Mutating a minibinder against a BclB domain-containing protein

The target was a BclB domain-containing protein from Bacillales, possibly a single domain of the full protein.

Target sequence: MNLAFSVPRNGAITSLAAFFSTTVGILLDPTVTATIQAQVWRSTSTSNFFTPIPGAVVTLAPALSGLVPIGTISSGTSTVNIPVTAGERLILVFSVSSPAGLASVVTGVASAGIGIS

Its site consisted mainly of strand residues, including F20, W41, I91 to S97 and A103 to A110, along with the N-terminus and the loop from S98 to L102. The binder, a 92-residue minibinder, faced this site chiefly with three strands of its own.

Starting design: DDEGELNIIIEDFEDEEGKKRRRLNLSYMFFDEEGELPAFLLWLNAGPDKSDKELKEEALKIAERAIEKAKGPDELFLKRLKEKLEEEKKEQ

In silico complex, binder last:
């Protein structure tokens, strides 16, 4: 749980930031546009399981298409207002999706931030 | 020192033609000693009749093949990912 952030006092998630850079080159099918998203998940104080927080999402841009060299960057920020309570643990989970094509893998390095006030 | 988390999300969606589809997202992220977050992200689109179990089984096969072909990614990262995939298979 190296990314988990423990909420120290009642407050709200107010901002999200995320960054992704590829470490493996990808050739996507011409009809495929792959979009990276980051979503905040939270755990209850009595569980080791995390569930996604609806709306706590940042969509990274630009989407990946065609030939994607090593070091291709996608990033984004989002403004939100999602209540959180002391003792909750938060993680930011990256995912990739495409409306077209069957499957692909994207490998890289990520960075993320969660603003809480 | 099994620090990474394997996350699997399955959801329904409509494609651009309005047809119902299902997709699976698998992500594995690992915080390395340099403070970077290596990430393995997989997506899989399927027809509406695929069950959760079928989607997970297919995703695990795709991930295993990708790992076998991997060149350049961190060896520790890939080792931890393989361990998490094996754990997921046992829980099916």
């Amino acid at each position: 749980m190296n990314l988990a952030f423990s909420v120290p006092r009642n407050g709200a998630i107010t901002s999200l930031a995320a960054f992704f850079s590829t470490t493996v080159g990808i050739l996507l099918d011409p009809t495929v546009t792959a979009t990276i998203q980051a979503q905040v998940w939270r755990s209850t104080s009595t569980s080791n399981f995390f569930t996604p927080i609806p709306g706590a999402v940042v969509t990274l841009a630009p989407a990946l298409s065609g030939l994607v060299p090593i070091g291709t960057i996608s990033s984004g920020t989002s403004t939100v207002n999602i209540p959180v309570t002391a003792g909750e643990r938060l993680i930011l989970v990256f995912s990739v999706s495409s409306p077209a094509g069957l499957a692909s893998v994207v490998t890289g390095v990520a960075s993320a931030g969660i603003g809480i006030s | 020192d099994d620090e990474g988390e394997l996350n699997i999300i399955i959801e329904d969606f409509e494609d651009e033609e309005g047809k119902k589809r299902r997709r699976l997202n698998l992500s594995y992220m690992f915080f390395d000693e340099e403070g970077e977050l290596p990430a393995f992200l997989l997506w899989l689109n399927a027809g509406p009749d695929k069950s959760d179990k079928e989607l997970k089984e297919e995703a695990l096969k795709i991930a295993e093949r990708a790992i076998e072909k991997a060149k350049g990614p961190d060896e520790l990262f890939l080792k931890r990912l393989k361990e998490k995939l094996e754990e997921e298979k046992k829980e099916q």

All structures and binding outcomes described here came from computation, not from experiment. Each trial mutated the working design, the best binder so far, and was compared with it.

Trial 1. E36D with A66L sharply reduced predicted binding. Binder E36, in strand 3, had only grazed target V109, while A66, in helix 1, had rested against target V105. The variant could not be placed reliably on the target. Leucine may have crowded a space suited to alanine, but the mutations were not tested separately, and neither was kept.

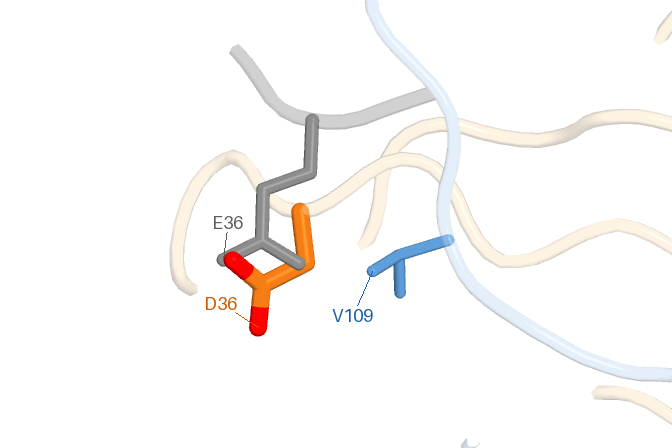
E36D near target V109, with the old side chain in gray, the new one in orange and target residues in blue. The close-ups each come from a single predicted structure, whose polar contacts are dashed; the text follows the consensus of the predictions, so the two can differ.

Trial 2. L37V, A39S and L41W together were predicted to be very harmful, and were discarded. All three lay in strand 3, where their backbones had hydrogen-bonded to target A110, G108 and V106, respectively, as paired β-strands do. Binder L41 had also nestled among target F20, F94, S95, V96 and V106. No dependable model of the complex emerged, possibly because tryptophan overfilled that hydrophobic pocket.

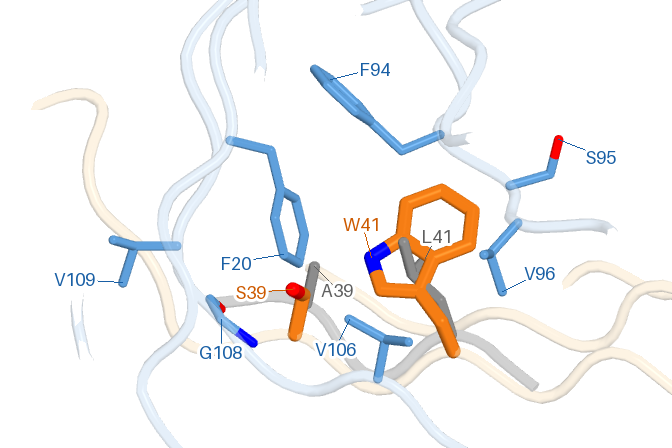
L41W and A39S, laid onto the earlier design's pose, with target F20, F94, V96, V106 and G108.

Trial 3. With N25W and L41K, predicted affinity decreased steeply. Binder N25, in strand 2, had touched target S95 and hydrogen-bonded to the backbone of target V96. The variant had no credible placement and was dropped. Burying a lysine charge in the pocket around binder position 41 would be costly, although the bulky tryptophan could also have contributed.

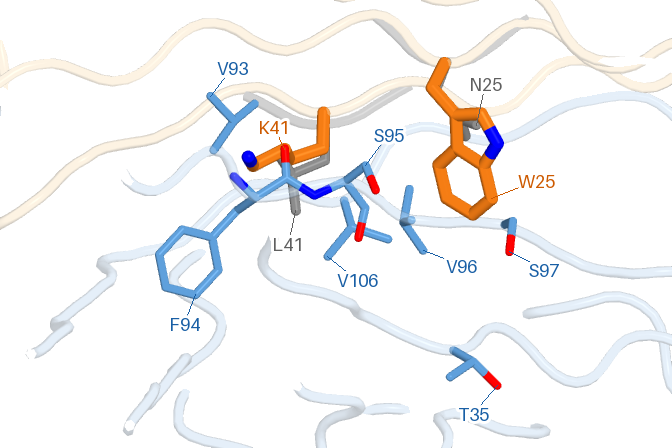
L41K and N25W, laid onto the earlier design's pose, with target F94, S95, V96, S97 and V106.

Trial 4. A39V left predicted binding essentially unchanged. The valine preserved the backbone hydrogen bond from strand 3 to target G108 and reached target F20, while binder F40 gained contact with target T107. There seemed to be room for a slightly larger side chain but little benefit from it, and A39 stayed.

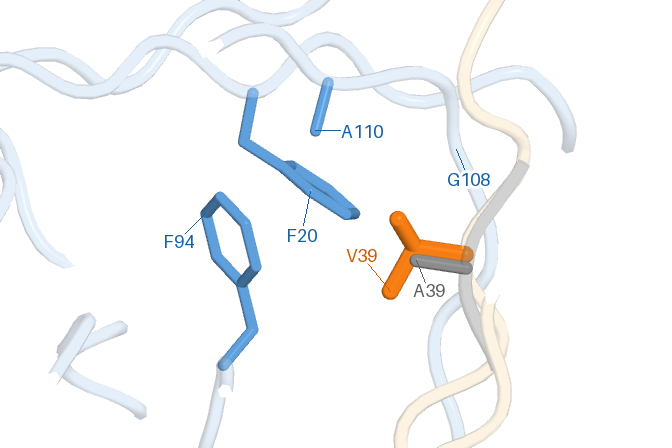
A39V with target F20, F94, G108 and A110.

Trial 5. The combination of M29F, F31M and L42I reduced predicted binding. In strand 2, F29 kept methionine's contact with target F94 and added A110, and position 31 moved from target N2 to M1. In strand 3, I42 met target V105 as leucine had. Binder F40 gained target T107, but binder L41 lost target V96, so the exchanges may have disturbed packing around the pocket. None was retained.

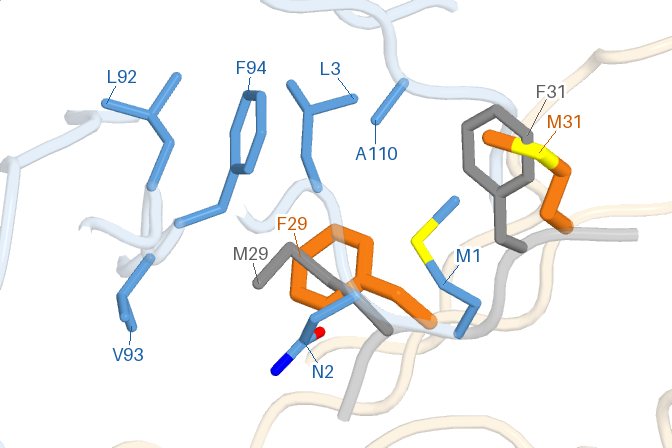
M29F and F31M with target M1, N2, F94 and A110.

Trial 6. W43N improved predicted binding and entered the working design. The tryptophan, in strand 3, had spread across target V32, V96 to S98 and G101 to S104. Asparagine touched only V96 and S97, but kept the backbone pairing with S104 and added a hydrogen bond to the backbone of S98. Binder N25 and L44 also lost their packing against target S95 and A103, respectively. Since less contact gave a better result, a compact polar residue probably fitted beside this target loop more easily than a large ring.

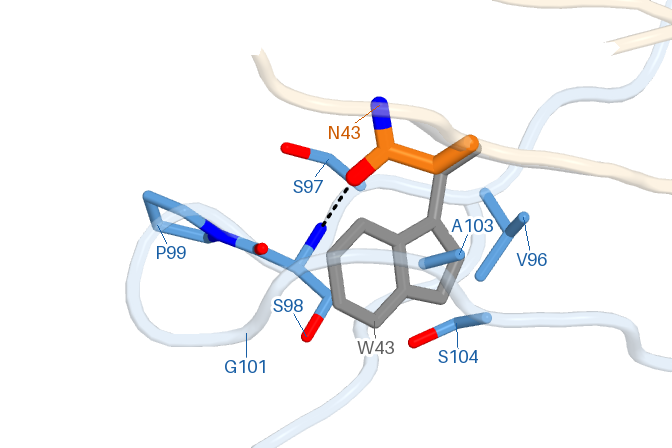
W43N with target V96, S97, S98, G101 and S104.

Trial 7. S27K caused a large decrease in predicted affinity. Binder S27, in strand 2, had hydrogen-bonded to the backbone of target F94. Lysine instead lay against target V93 and bonded to target N2, and the binder shifted. Binder E5 and I62 picked up target M1 and V105, but L37 lost its packing on target A110, A66 left target V105, and N43 lost its bond to target S98. The long, charged side chain apparently did not fit in the original arrangement, and serine remained.

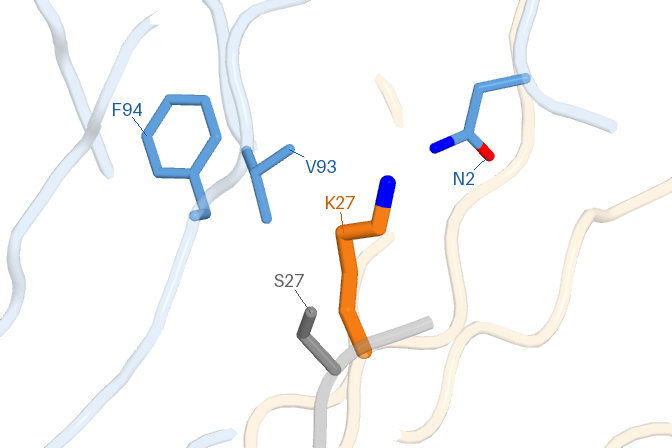
S27K with target N2, V93 and F94.

Trial 8. N25H with N43D was predicted to be harmless, with no clear gain. Binder H25 maintained the hydrogen bond to the backbone of target V96 and touched target S97. Binder D43 kept the contacts of asparagine and made a further hydrogen bond to target S98, while binder R23 bonded to target S97. Such bonds compete with water, which may explain why they added so little. The pair was not adopted.

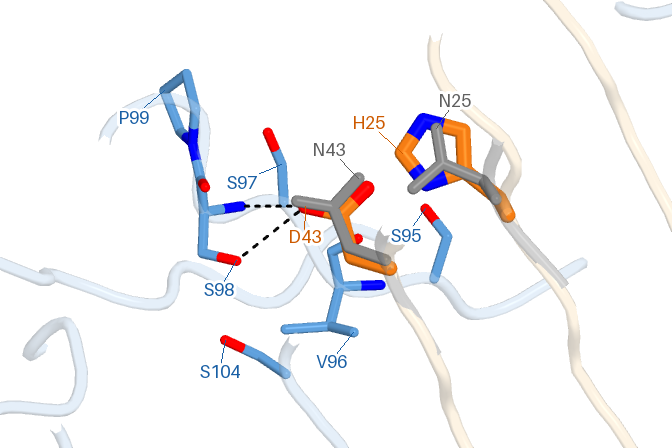
N43D and N25H with target V96, S97, S98 and S104.

Trial 9. Predicted binding improved with E5F, F30A and N43S, and all three were carried forward. Binder E5, in strand 1, had lacked a stable contact, whereas phenylalanine covered target I91 and V93. F30A removed a marginal contact with target M1. Binder S43 retained target V96 and the pairing with S104 but gave up S97 and the bond to S98. Binder N7, F31 and L37 also gained contact with target W41, M1 and L3, respectively. The new hydrophobic packing by F5 was a plausible cause, though it was not isolated.

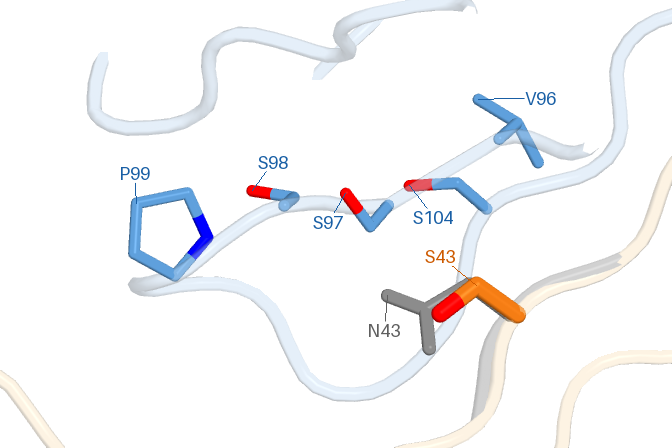
N43S with target V96, S97, S98 and S104.

Trial 10. F5L, S27E and L41F greatly reduced predicted binding and were set aside. They shrank the side chain over target I91 and V93, put a charge beside the backbone of target F94, and introduced a rigid ring into the pocket, where binder L41 by then also touched target I36. No reliable complex was obtained, and any of the three could have been responsible.

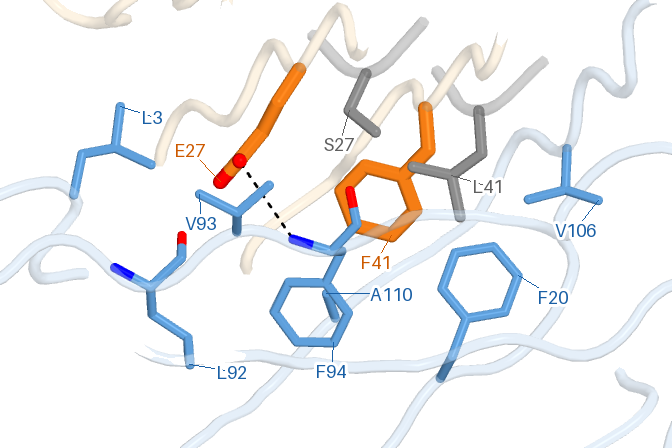
L41F and S27E with target F20, V93, F94 and V106.

Trial 11. S27A with K56L was predicted to be strongly harmful, so neither was kept. Lacking a hydroxyl, binder A27 lost the hydrogen bond to target F94 and merely brushed V93 and F94. Binder N45 exchanged its bond to the backbone of target G101 for one to P99, and touched A100. Position 56, in helix 1, had no stable target contact either way. Alanine may have left the target's backbone without a polar neighbor, but an effect of K56L on the binder's fold could not be excluded.

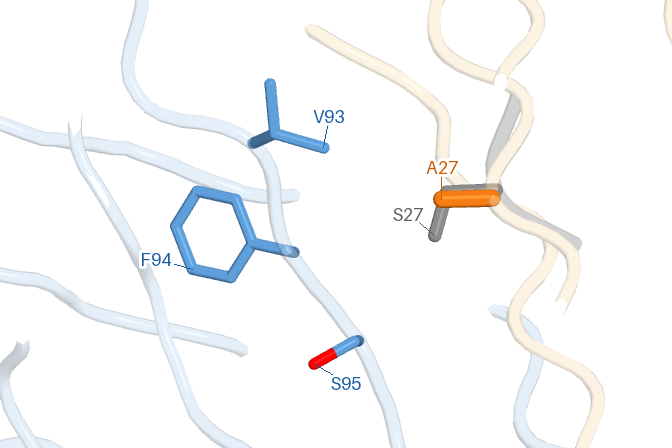
S27A with target V93, F94 and S95.

Trial 12. Predicted affinity increased with E3D and E88Y, which joined the working design. Neither position, one in the binder's N-terminal loop and the other in helix 2, held a lasting target contact before or after. Binder R23 gained a hydrogen bond to the backbone of target S98, but the contacts did not show how either mutation produced the improvement.

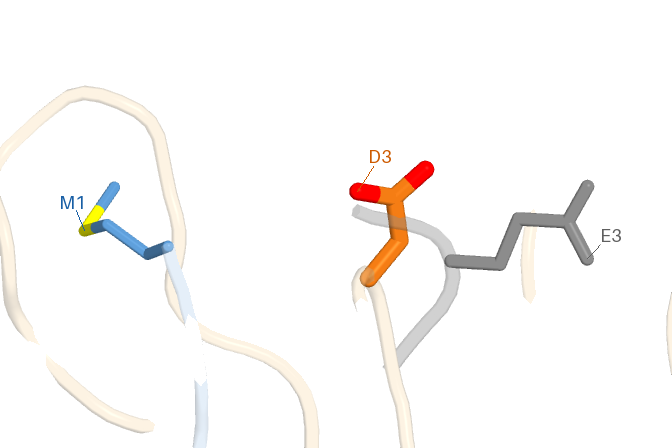
E3D near target M1.

Trial 13. D32K reduced predicted binding and was not retained. The aspartate, in strand 2, had no persistent target contact, and lysine only skimmed target N2. The contacts did not explain the cost of this charge reversal.

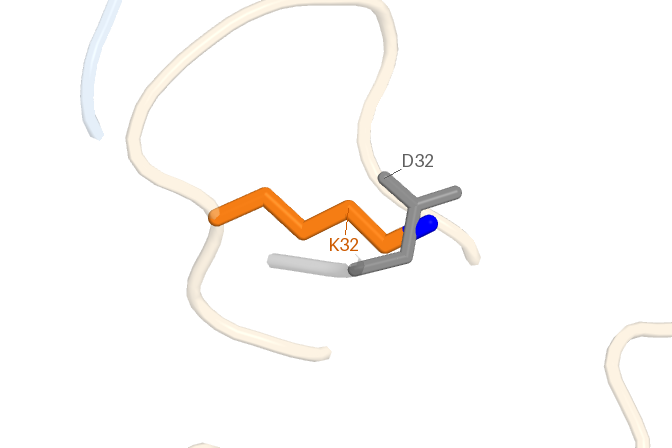
D32K, with the old binder laid onto the new pose and no target residue close enough to be drawn.

Trial 14. For F40Y with L41V, predicted affinity decreased. Binder Y40 met target V105 just as phenylalanine had. Binder V41 kept the pairing with target V106 but no longer reached target F20 or I36, suggesting that it underfilled the pocket. Binder R23 lost target S97 and S98, and N25 lost its bond to target V96. New contacts from binder M29, S43 and L44 to target L3, V96 and A103 evidently did not compensate, and both mutations were dropped.

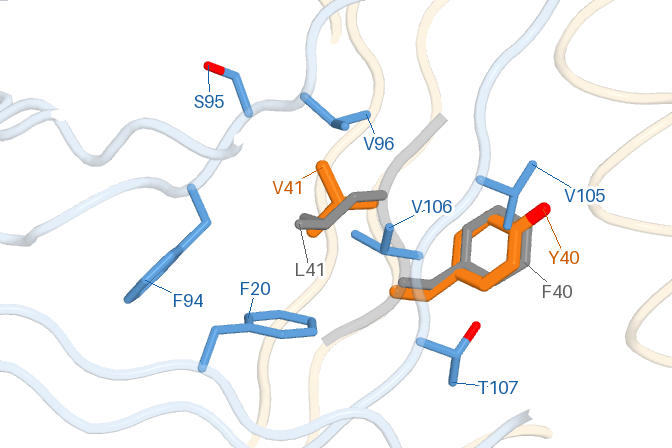
L41V and F40Y with target F20, F94, V96, V105 and V106.

Trial 15. F5E with F31I was predicted to be harmful, and the working design stood. Restoring glutamate at binder position 5 removed the packing against target F50, I91 and V93. Binder I31 kept target L3 but lost M1 and N2. Binder N7 also left target W41, and N25 lost its bond to target V96. The result was consistent with useful aromatic packing on this side of the site, without showing which ring mattered more.

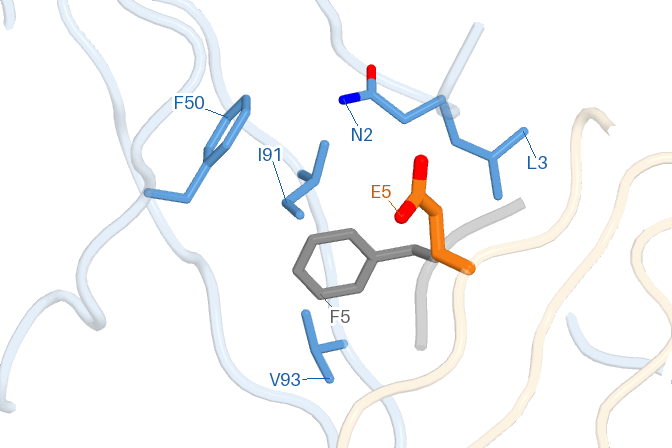
F5E with target F50, I91 and V93.

Trial 16. After S27N, predicted binding was about the same, and serine was kept. Asparagine lay against target S95 and did not form the hydrogen bond to target F94. That particular bond therefore appeared dispensable. Taken with the lysine, glutamate and alanine variants, this suggested that the position suited a small, neutral, polar side chain.

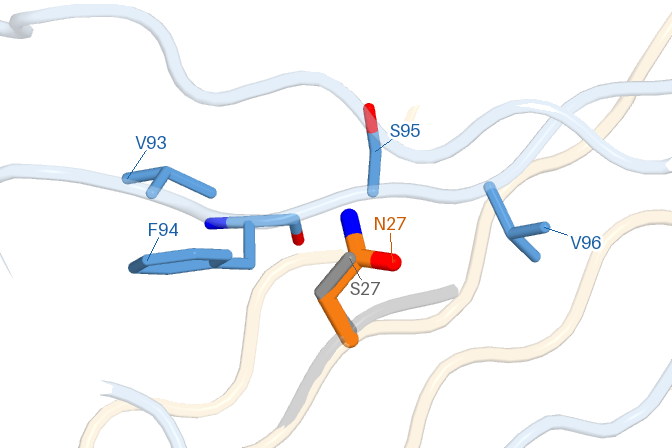
S27N with target V93, F94, S95 and V96.

Trial 17. D3S, D15N and L41Y produced a severe drop in predicted binding and were discarded. Binder D3 had no stable target contact and D15, in strand 1, had only grazed target P99, whereas L41 had filled the pocket. The variant could not be positioned with confidence. Tyrosine's bulk and hydroxyl made it the likeliest cause, in keeping with the other aromatic variants at position 41.

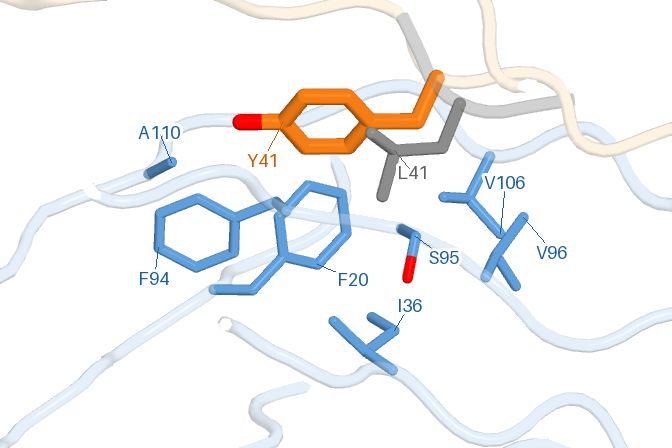
L41Y with target F20, I36, F94, V96 and V106.

Trial 18. P38R with E58G was predicted to be helpful, and both were adopted. Binder P38, in strand 3, had made only glancing contact with target G108 and V109, whereas arginine lay against V109. Position 58, in helix 1, had no stable target contact in either form. Binder D74 gained a hydrogen bond to target T23, while binder N7, F31 and L37 lost packing against target V93, N2 and L3, respectively. Replacing proline may have allowed a more regular strand, although the two mutations were not separated.

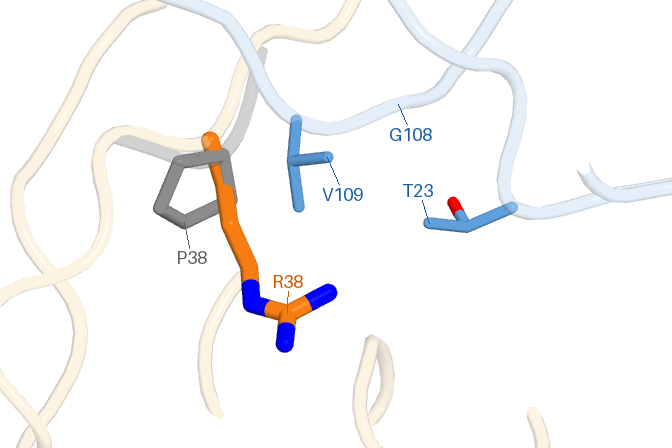
P38R with target T23, G108 and V109.

The best design overall came from trial 18 and carried E3D, E5F, F30A, P38R, W43S, E58G and E88Y. Its predicted binding was greatly improved over the start, and its interface was modelled with confidence.

Final design: DDDGFLNIIIEDFEDEEGKKRRRLNLSYMAFDEEGELRAFLLSLNAGPDKSDKELKEGALKIAERAIEKAKGPDELFLKRLKEKLEEYKKEQ

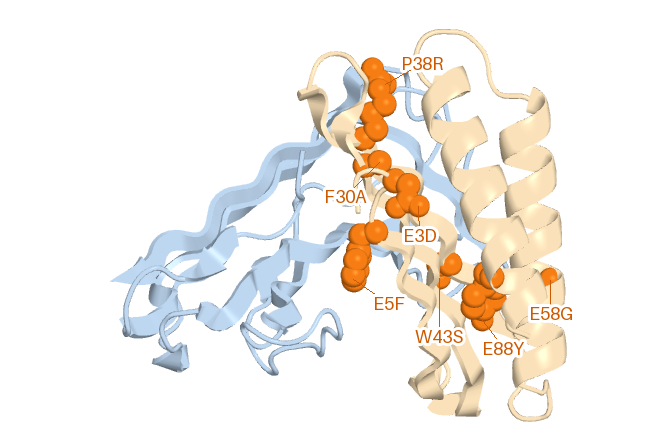
The final complex, with the target in pale blue, the binder in pale orange and side chains that differ from the start as orange spheres.

The predictions favored a binder strand paired along the target's backbone, with binder positions 37, 39, 41, 43 and 45 bonding to target A110, G108, V106, S104 and L102. At its center they favored leucine at 41, against target F20, I36, F94 and V96. Every variant with an aromatic, charged or shorter residue there fared worse, though each carried other mutations too. Position 43 suited a small polar residue better than tryptophan, position 39 accepted alanine or valine, and position 27 accepted serine or asparagine.

Around this core, the favored designs placed hydrophobic side chains on hydrophobic target surfaces: binder F5 on F50, I91 and V93, binder M29 on V93 and F94, binder F31 on M1 and L3, and binder F40 and L42 on V105. Arginine at binder position 38, against target V109, was part of an improving pair. The predictions argued against lysine at binder positions 27 and 32 and against replacing L41, and they did not reliably reward extra contacts alone.